User: What chemical problem does this site pose? The target is a Bacteroides glycosyltransferase family 2 protein, possibly just one domain, and the starting design is a 91-residue minibinder.

Target: MENTLPLVSVVIPVYNSEQYLDRCLQSVTNQSYKKLEIIVVNDGSVDSCPSIIRKYAKQDSRVVIIDKENEGLVEVGKLA

Starting design: SKELRELQRKINKVFKELYKKPEVTEEDVEKARKKIIKLVDNFLRKSKASSKDKREFRAAIIEISDEIFKISKEIQPGDFGNMYFYFVFKN

Modelled complex:
Amino acid sequence: MENTLPLVSVVIPVYNSEQYLDRCLQSVTNQSYKKLEIIVVNDGSVDSCPSIIRKYAKQDSRVVIIDKENEGLVEVGKLA
Amino acid sequence: SKELRELQRKINKVFKELYKKPEVTEEDVEKARKKIIKLVDNFLRKSKASSKDKREFRAAIIEISDEIFKISKEIQPGDFGNMYFYFVFKN
Repeated sequence: MENTLPLVSVVIPVYNSEQYLDRCLQSVTNQSYKKLEIIVVNDGSVDSCPSIIRKYAKQDSRVVIIDKENEGLVEVGKLA
Repeated sequence: SKELRELQRKINKVFKELYKKPEVTEEDVEKARKKIIKLVDNFLRKSKASSKDKREFRAAIIEISDEIFKISKEIQPGDFGNMYFYFVFKN
């Protein structure tokens, strides 16, 4: 029986998803669960995604940025 | 714990099945949402964590999942794989 609840890592691979990303990060960072980690893996986006991720990372220490070359989101999902 | 790894696997499977669909309907979302709620509630019934911690964990999983569901309905055919979510539970 667990007396504590786990660290929740939300892994979010993104590629050129500026139209969804801000709303997504706002919802995830607004969670009060203390043991939350938000790992955003930028797969070489050329839109506003990098700027959006940096904005949230500056505001919330739970946000972790991983930048990589575009290899496809399935491959990026294996990193977590 | 074994229970935690099973929760992670089952939740992520629910999302993987949504990502495979050529078009995500409201019915697909409702089925997925009910599965997530049942999985989380079954896990929490076994946990000895405080009521406050359970409410916050439950809320986090469900609210994040609801955002995933909204995006899944908005994604055009051919745009799948541009953004998705999965959970990793660490203890």

Reply: A binder must cover greasy side chains while satisfying backbone groups and polar neighbors. The target offers a hydrophobic strand around V8 and V10, beside a helix carrying R23, C24 and S27. The starting binder meets them mainly with its third helix and a C-terminal strand. All structures and effects on binding here are a model's predictions, not measurements.

User: The first round mutates the binder with L44F. What happens?

Reply: It is predicted to be neutral, so the starting design remains the template. L44, in helix 2, rests against target L5. The phenylalanine finds no lasting partner, but binder D53 and E56 now reach L5, perhaps compensating.

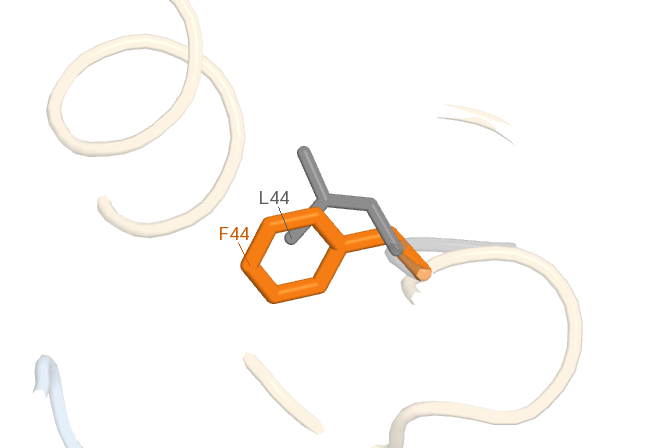
L44F is shown with the old side chain gray and the new one orange; target residues, blue in close-ups, are too distant to appear. The close-ups each come from a single predicted structure, whose polar contacts are dashed; some don't hold up in repeat predictions, and the text doesn't count them.

User: What about F87Q, in the binder's strand?

Reply: Predicted affinity decreases. F87 covers target V8 and V10, whereas glutamine only grazes V8 and S9, and binder Y86 loses side-chain contact with target V11 and P13. A polar amide probably suits this greasy patch poorly.

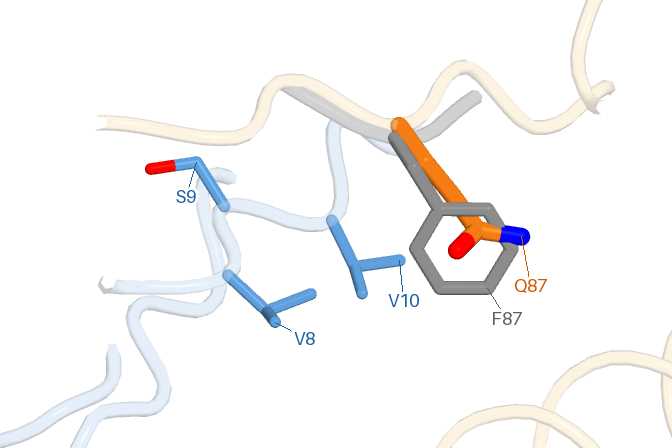
F87Q is shown with target V8, S9 and V10.

User: How does F43Y+Y84Q fare?

Reply: It outperforms the template in silico and replaces it. Position 43, in helix 2, only skims the target near L5 either way. Loop residue Y84 touches target P13 and L73 and hydrogen-bonds to the L73 backbone, while glutamine merely brushes V11 and P13. Elsewhere, binder E56 gains a hydrogen bond to target S32. These contacts don't clearly explain the gain, and neither mutation can be credited alone.

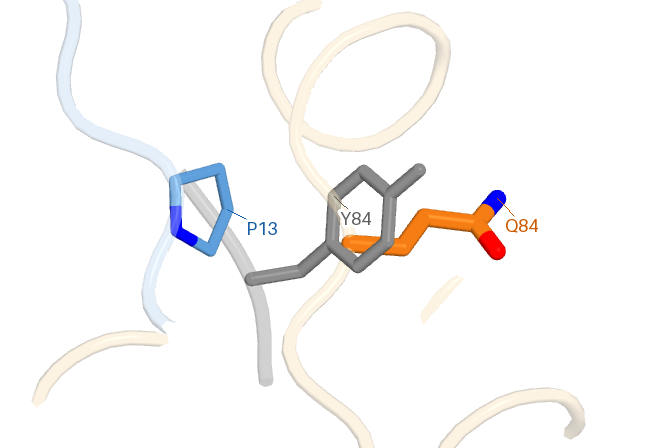
Y84Q is shown with target P13.

User: And E3A+L44F on this template?

Reply: The pair scores below it and is dropped. In helix 1, alanine gives up E3's faint touch on target M1, and F44 again lets go of target L5. L44F was neutral earlier, but on a different template, so the blame stays unassigned.

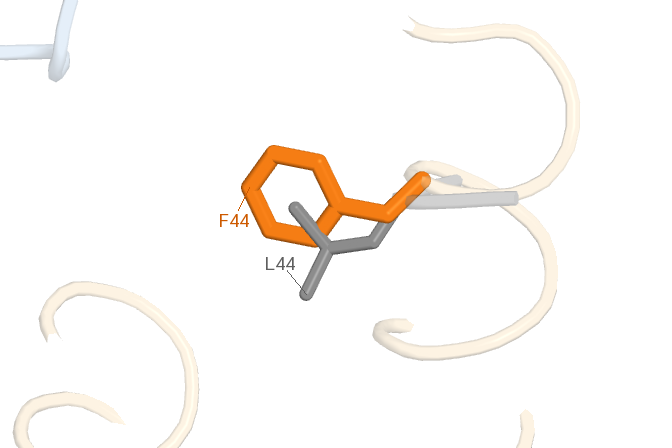
L44F is shown with no target residue near enough to draw.

User: What does Y86M do?

Reply: Predicted affinity is essentially unchanged, and Y86 stays. Methionine keeps both the backbone hydrogen bonding and the side-chain contact with target V11, suggesting that this strand position doesn't require a ring.

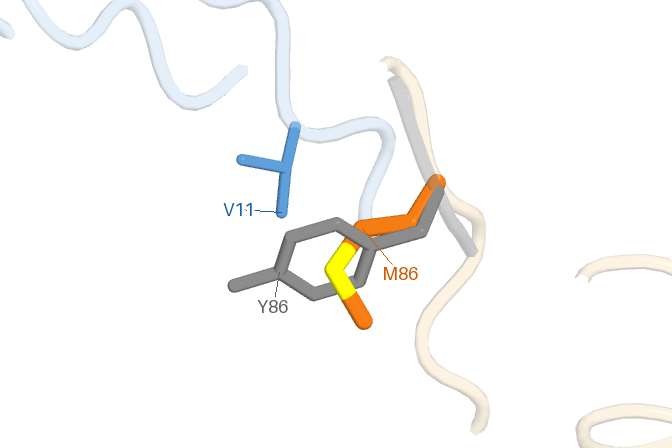
Y86M is shown with target V11.

User: What about F87A?

Reply: It scores far below the template. Alanine leaves target V8 and V10 and hardly reaches S9, and the salt bridge from binder E74 to target R23 also goes. Together with the glutamine result, this suggests position 87 needs hydrophobic bulk.

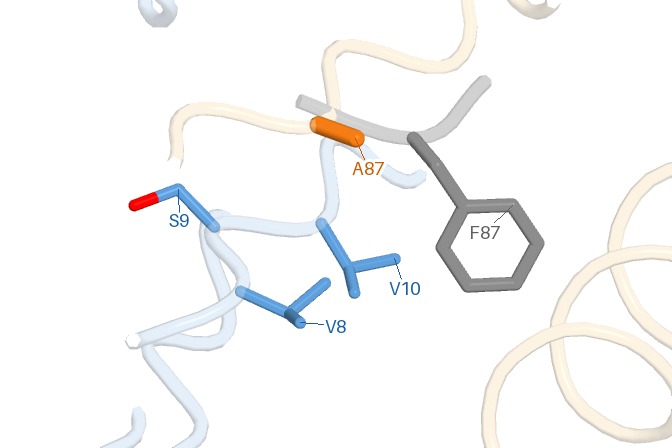
F87A is shown with target V8, S9 and V10.

User: And K90M, near the end of that strand?

Reply: It is predicted to be deleterious. Methionine lies against target L7 and pairs with its backbone just as lysine does, so the local contacts don't explain the drop. Binder E56 loses its hydrogen bond to target S32, but that also happens with the neutral Y86M.

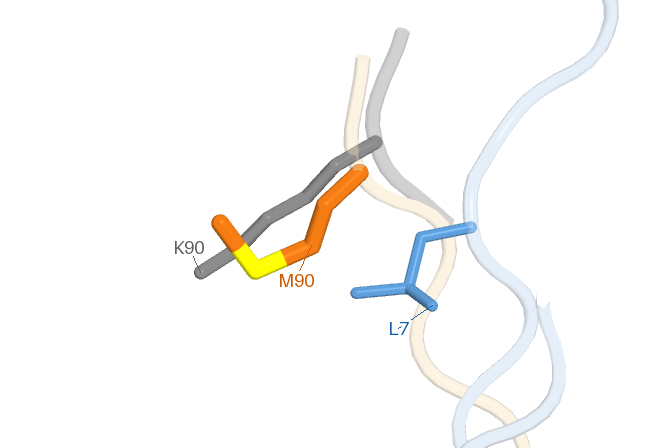
K90M is shown with target L7.

User: How does Y86R+K90P do?

Reply: It underperforms in silico. R86 keeps the backbone pairing with target V11 but loses the side-chain contact. P90 still touches target L7, yet the backbone pairing there is gone, consistent with proline having no amide hydrogen to donate. Either loss could matter.

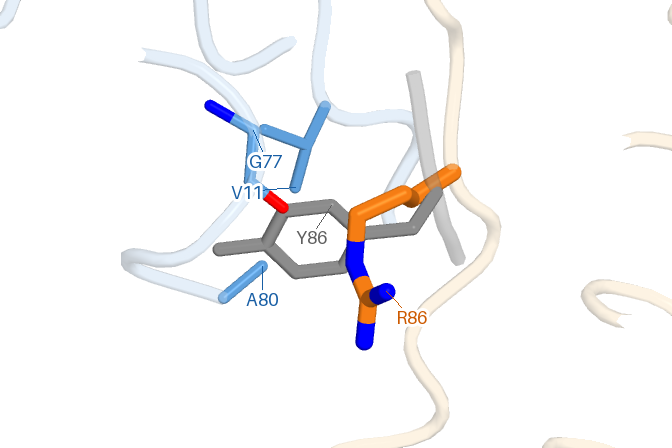
Y86R is shown with target V11, G77 and A80.

User: What about A59I+A60G, in helix 3?

Reply: Predicted affinity decreases. A60 sits against target Q31 and hydrogen-bonds to it through the backbone, whereas glycine only skims target Y33. I59 loses alanine's faint contact with Q31, and binder E63 loses its hydrogen bond to that residue. Glycine may also loosen the helix, though the two effects aren't separated.

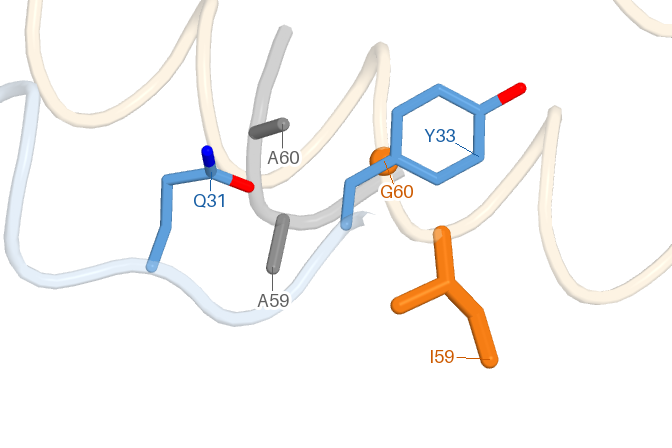
A60G and A59I are shown with target Q31 and Y33.

User: And L4E+E67D?

Reply: This pair is predicted to be strongly deleterious. In helix 1, E4 still touches target P6, as leucine does, but brings a negative charge near target E2. In helix 3, E67 lies along target R23, C24 and S27 and forms a salt bridge with R23, while the shorter aspartate only hydrogen-bonds to S27. Both repulsion and the lost bridge are plausible causes.

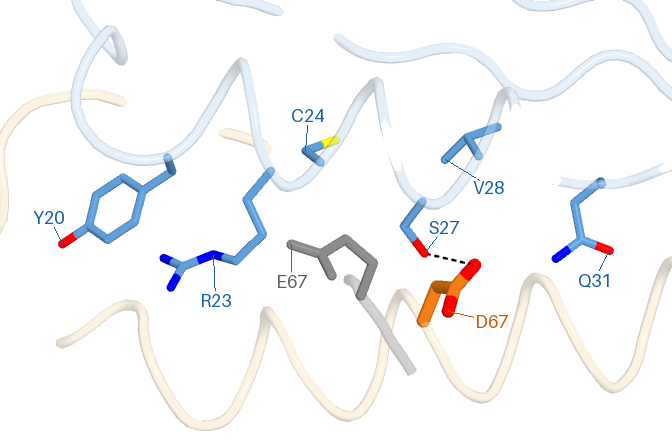
E67D is shown with target residues including R23, C24 and S27.

User: What happens with S47F+E67R?

Reply: Predicted affinity decreases sharply. Loop residue S47 scarcely meets the target, while phenylalanine spreads over its N3, T4 and L5. R67 hydrogen-bonds to the backbone of target S27 and N30, but cannot form a salt bridge with the likewise positive R23. The charge reversal may outweigh the new contacts, though F47 could contribute to the loss.

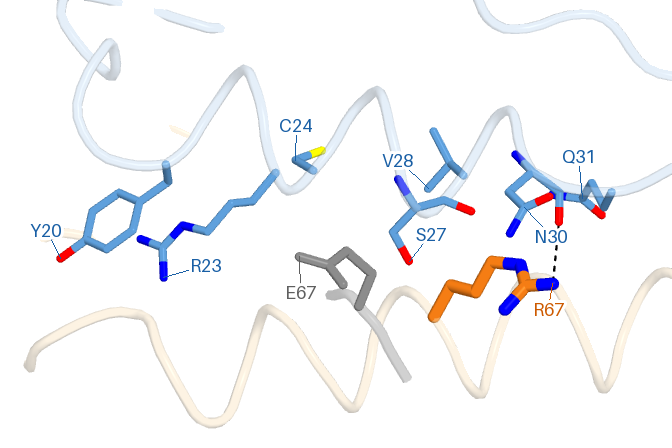
E67R is shown with target residues including R23, S27 and N30.

User: How about E56I+F57Y, also in helix 3?

Reply: It scores below the template. I56 keeps target Y33 but loses the contact and hydrogen bond with S32. Y57 retains phenylalanine's contacts with target L5, P6, V8 and Y33, adding a hydrogen bond to the P6 backbone. Binder A60 and I61 slip off target Q31 and V8, respectively, so the helix may sit less well.

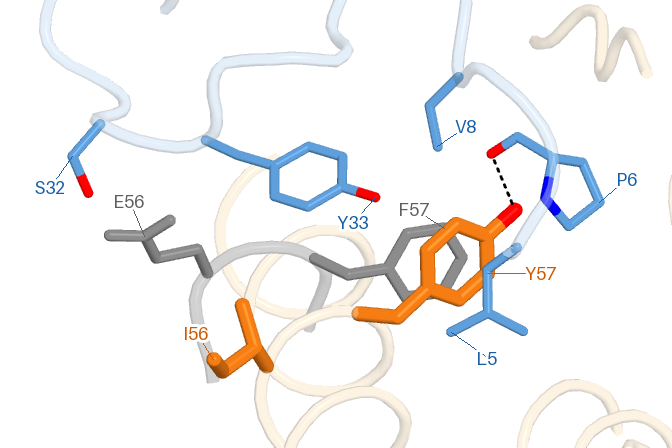
F57Y and E56I are shown with target L5, P6, V8, S32 and Y33.

User: And K48F+A49F, in the loop before that helix?

Reply: The pair underperforms in silico. F48 touches target M1, giving up lysine's contact with N3 and its backbone pairing with E2. F49 extends from alanine's partner, target L5, across E2, N3 and T4, while binder L44 loses L5. Large rings may gain little against this largely polar end of the target.

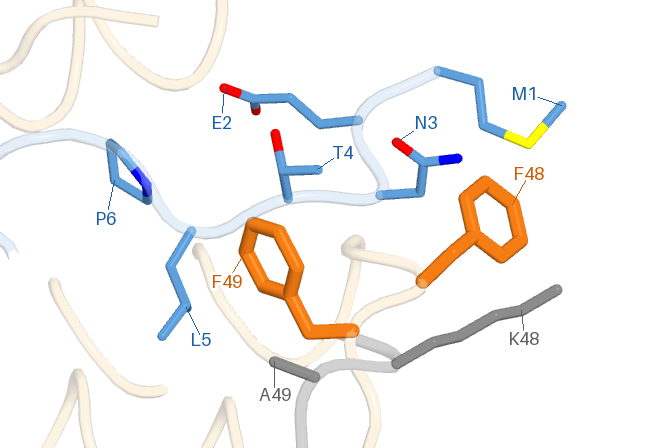
A49F and K48F are shown with target M1 through P6.

User: What does G78L do, in helix 4?

Reply: It is predicted to be beneficial and joins the template. Neither glycine nor leucine holds a contact with the target, and binder K90 even loses its side-chain contact with target L7, so the interface doesn't explain the gain. Leucine might steady the binder's own helix.

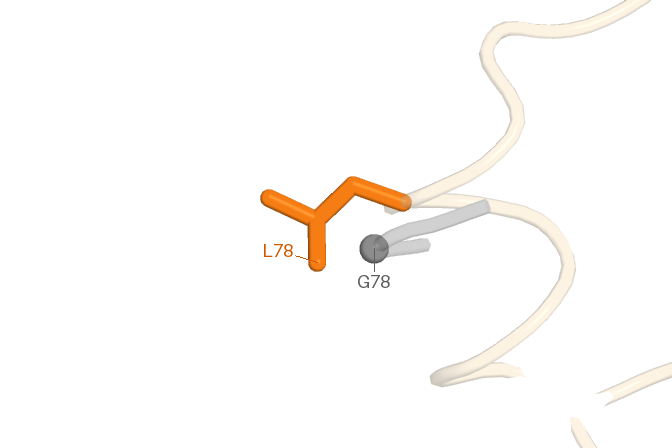
G78L is shown with no target residue near enough to draw.

User: What about E67D by itself?

Reply: It scores far below the template. Aspartate again settles by target S27, abandoning C24 and the salt bridge with R23. The charge is the same but the side chain is one methylene shorter, so reach appears to matter. This mutation could by itself account for the earlier L4E+E67D result.

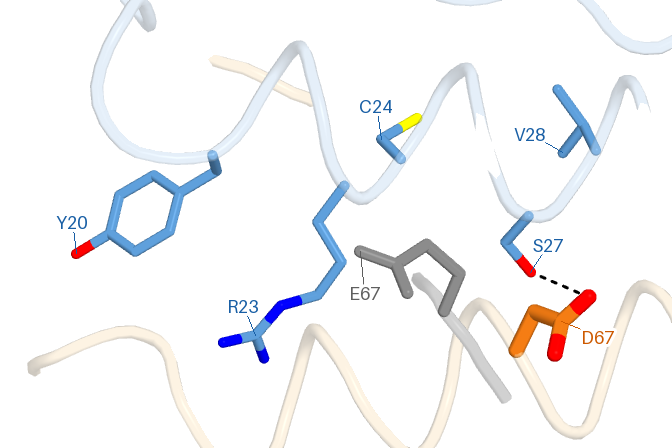
E67D is shown with target Y20, R23, C24, S27 and V28.

User: And I71R, a turn further along helix 3?

Reply: Predicted affinity decreases. Isoleucine touches target Y20 and C24, but arginine keeps only Y20, and binder E67 lies less closely against target R23. A compact hydrophobe probably fits better than a long cation near that arginine.

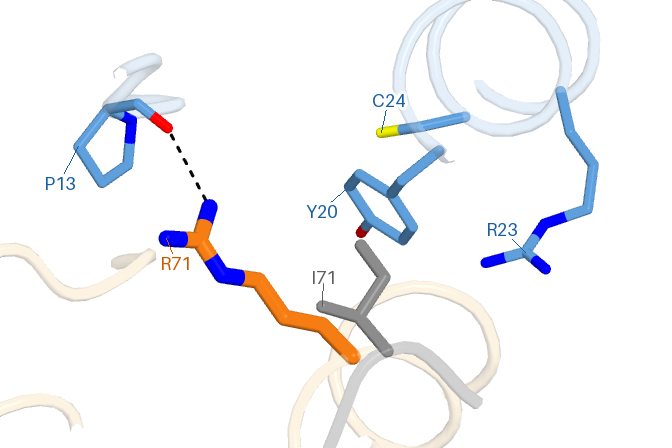
I71R is shown with target P13, Y20, R23 and C24.

User: Which design comes out best, and what does this target want?

Reply: The best carries F43Y+Y84Q+G78L. It scores far above the start, with a confidently predicted interface, although none of these mutations makes a firm target contact.

Final design: SKELRELQRKINKVFKELYKKPEVTEEDVEKARKKIIKLVDNYLRKSKASSKDKREFRAAIIEISDEIFKISKEIQPLDFGNMQFYFVFKN

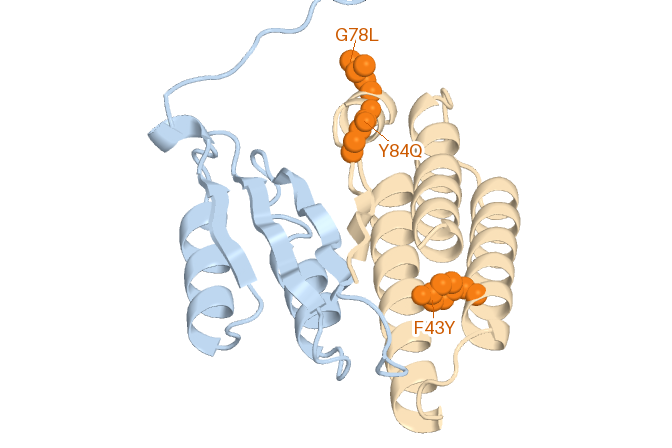
The final complex shows the target in pale blue, the binder in pale orange and the mutated side chains as orange spheres.

The predictions favor a binder strand whose residues 86, 88 and 90 pair with the backbone of target V11, S9 and L7. Position 87 wants a large hydrophobe, here phenylalanine, over target V8 and V10. Position 86 accepts tyrosine or methionine, while lysine is preferred to methionine at 90.

On helix 3, they favor glutamate at 67, long enough to reach target R23, and isoleucine at 71 against target Y20 and C24. Binder F57 and I64 add hydrophobic cover, E74 also bridges to R23, and A60 and E63 hold target Q31, though none of these is tested alone. Away from the interface, leucine is preferred to glycine at 78.

The predictions argue against a small or polar residue at 87, a shorter acid at 67 and arginine at 71. More tentatively, since these occur only in paired mutations, they disfavor arginine at 67, proline in the strand, glycine at 60 and added aromatic bulk in the loop at 47 to 49.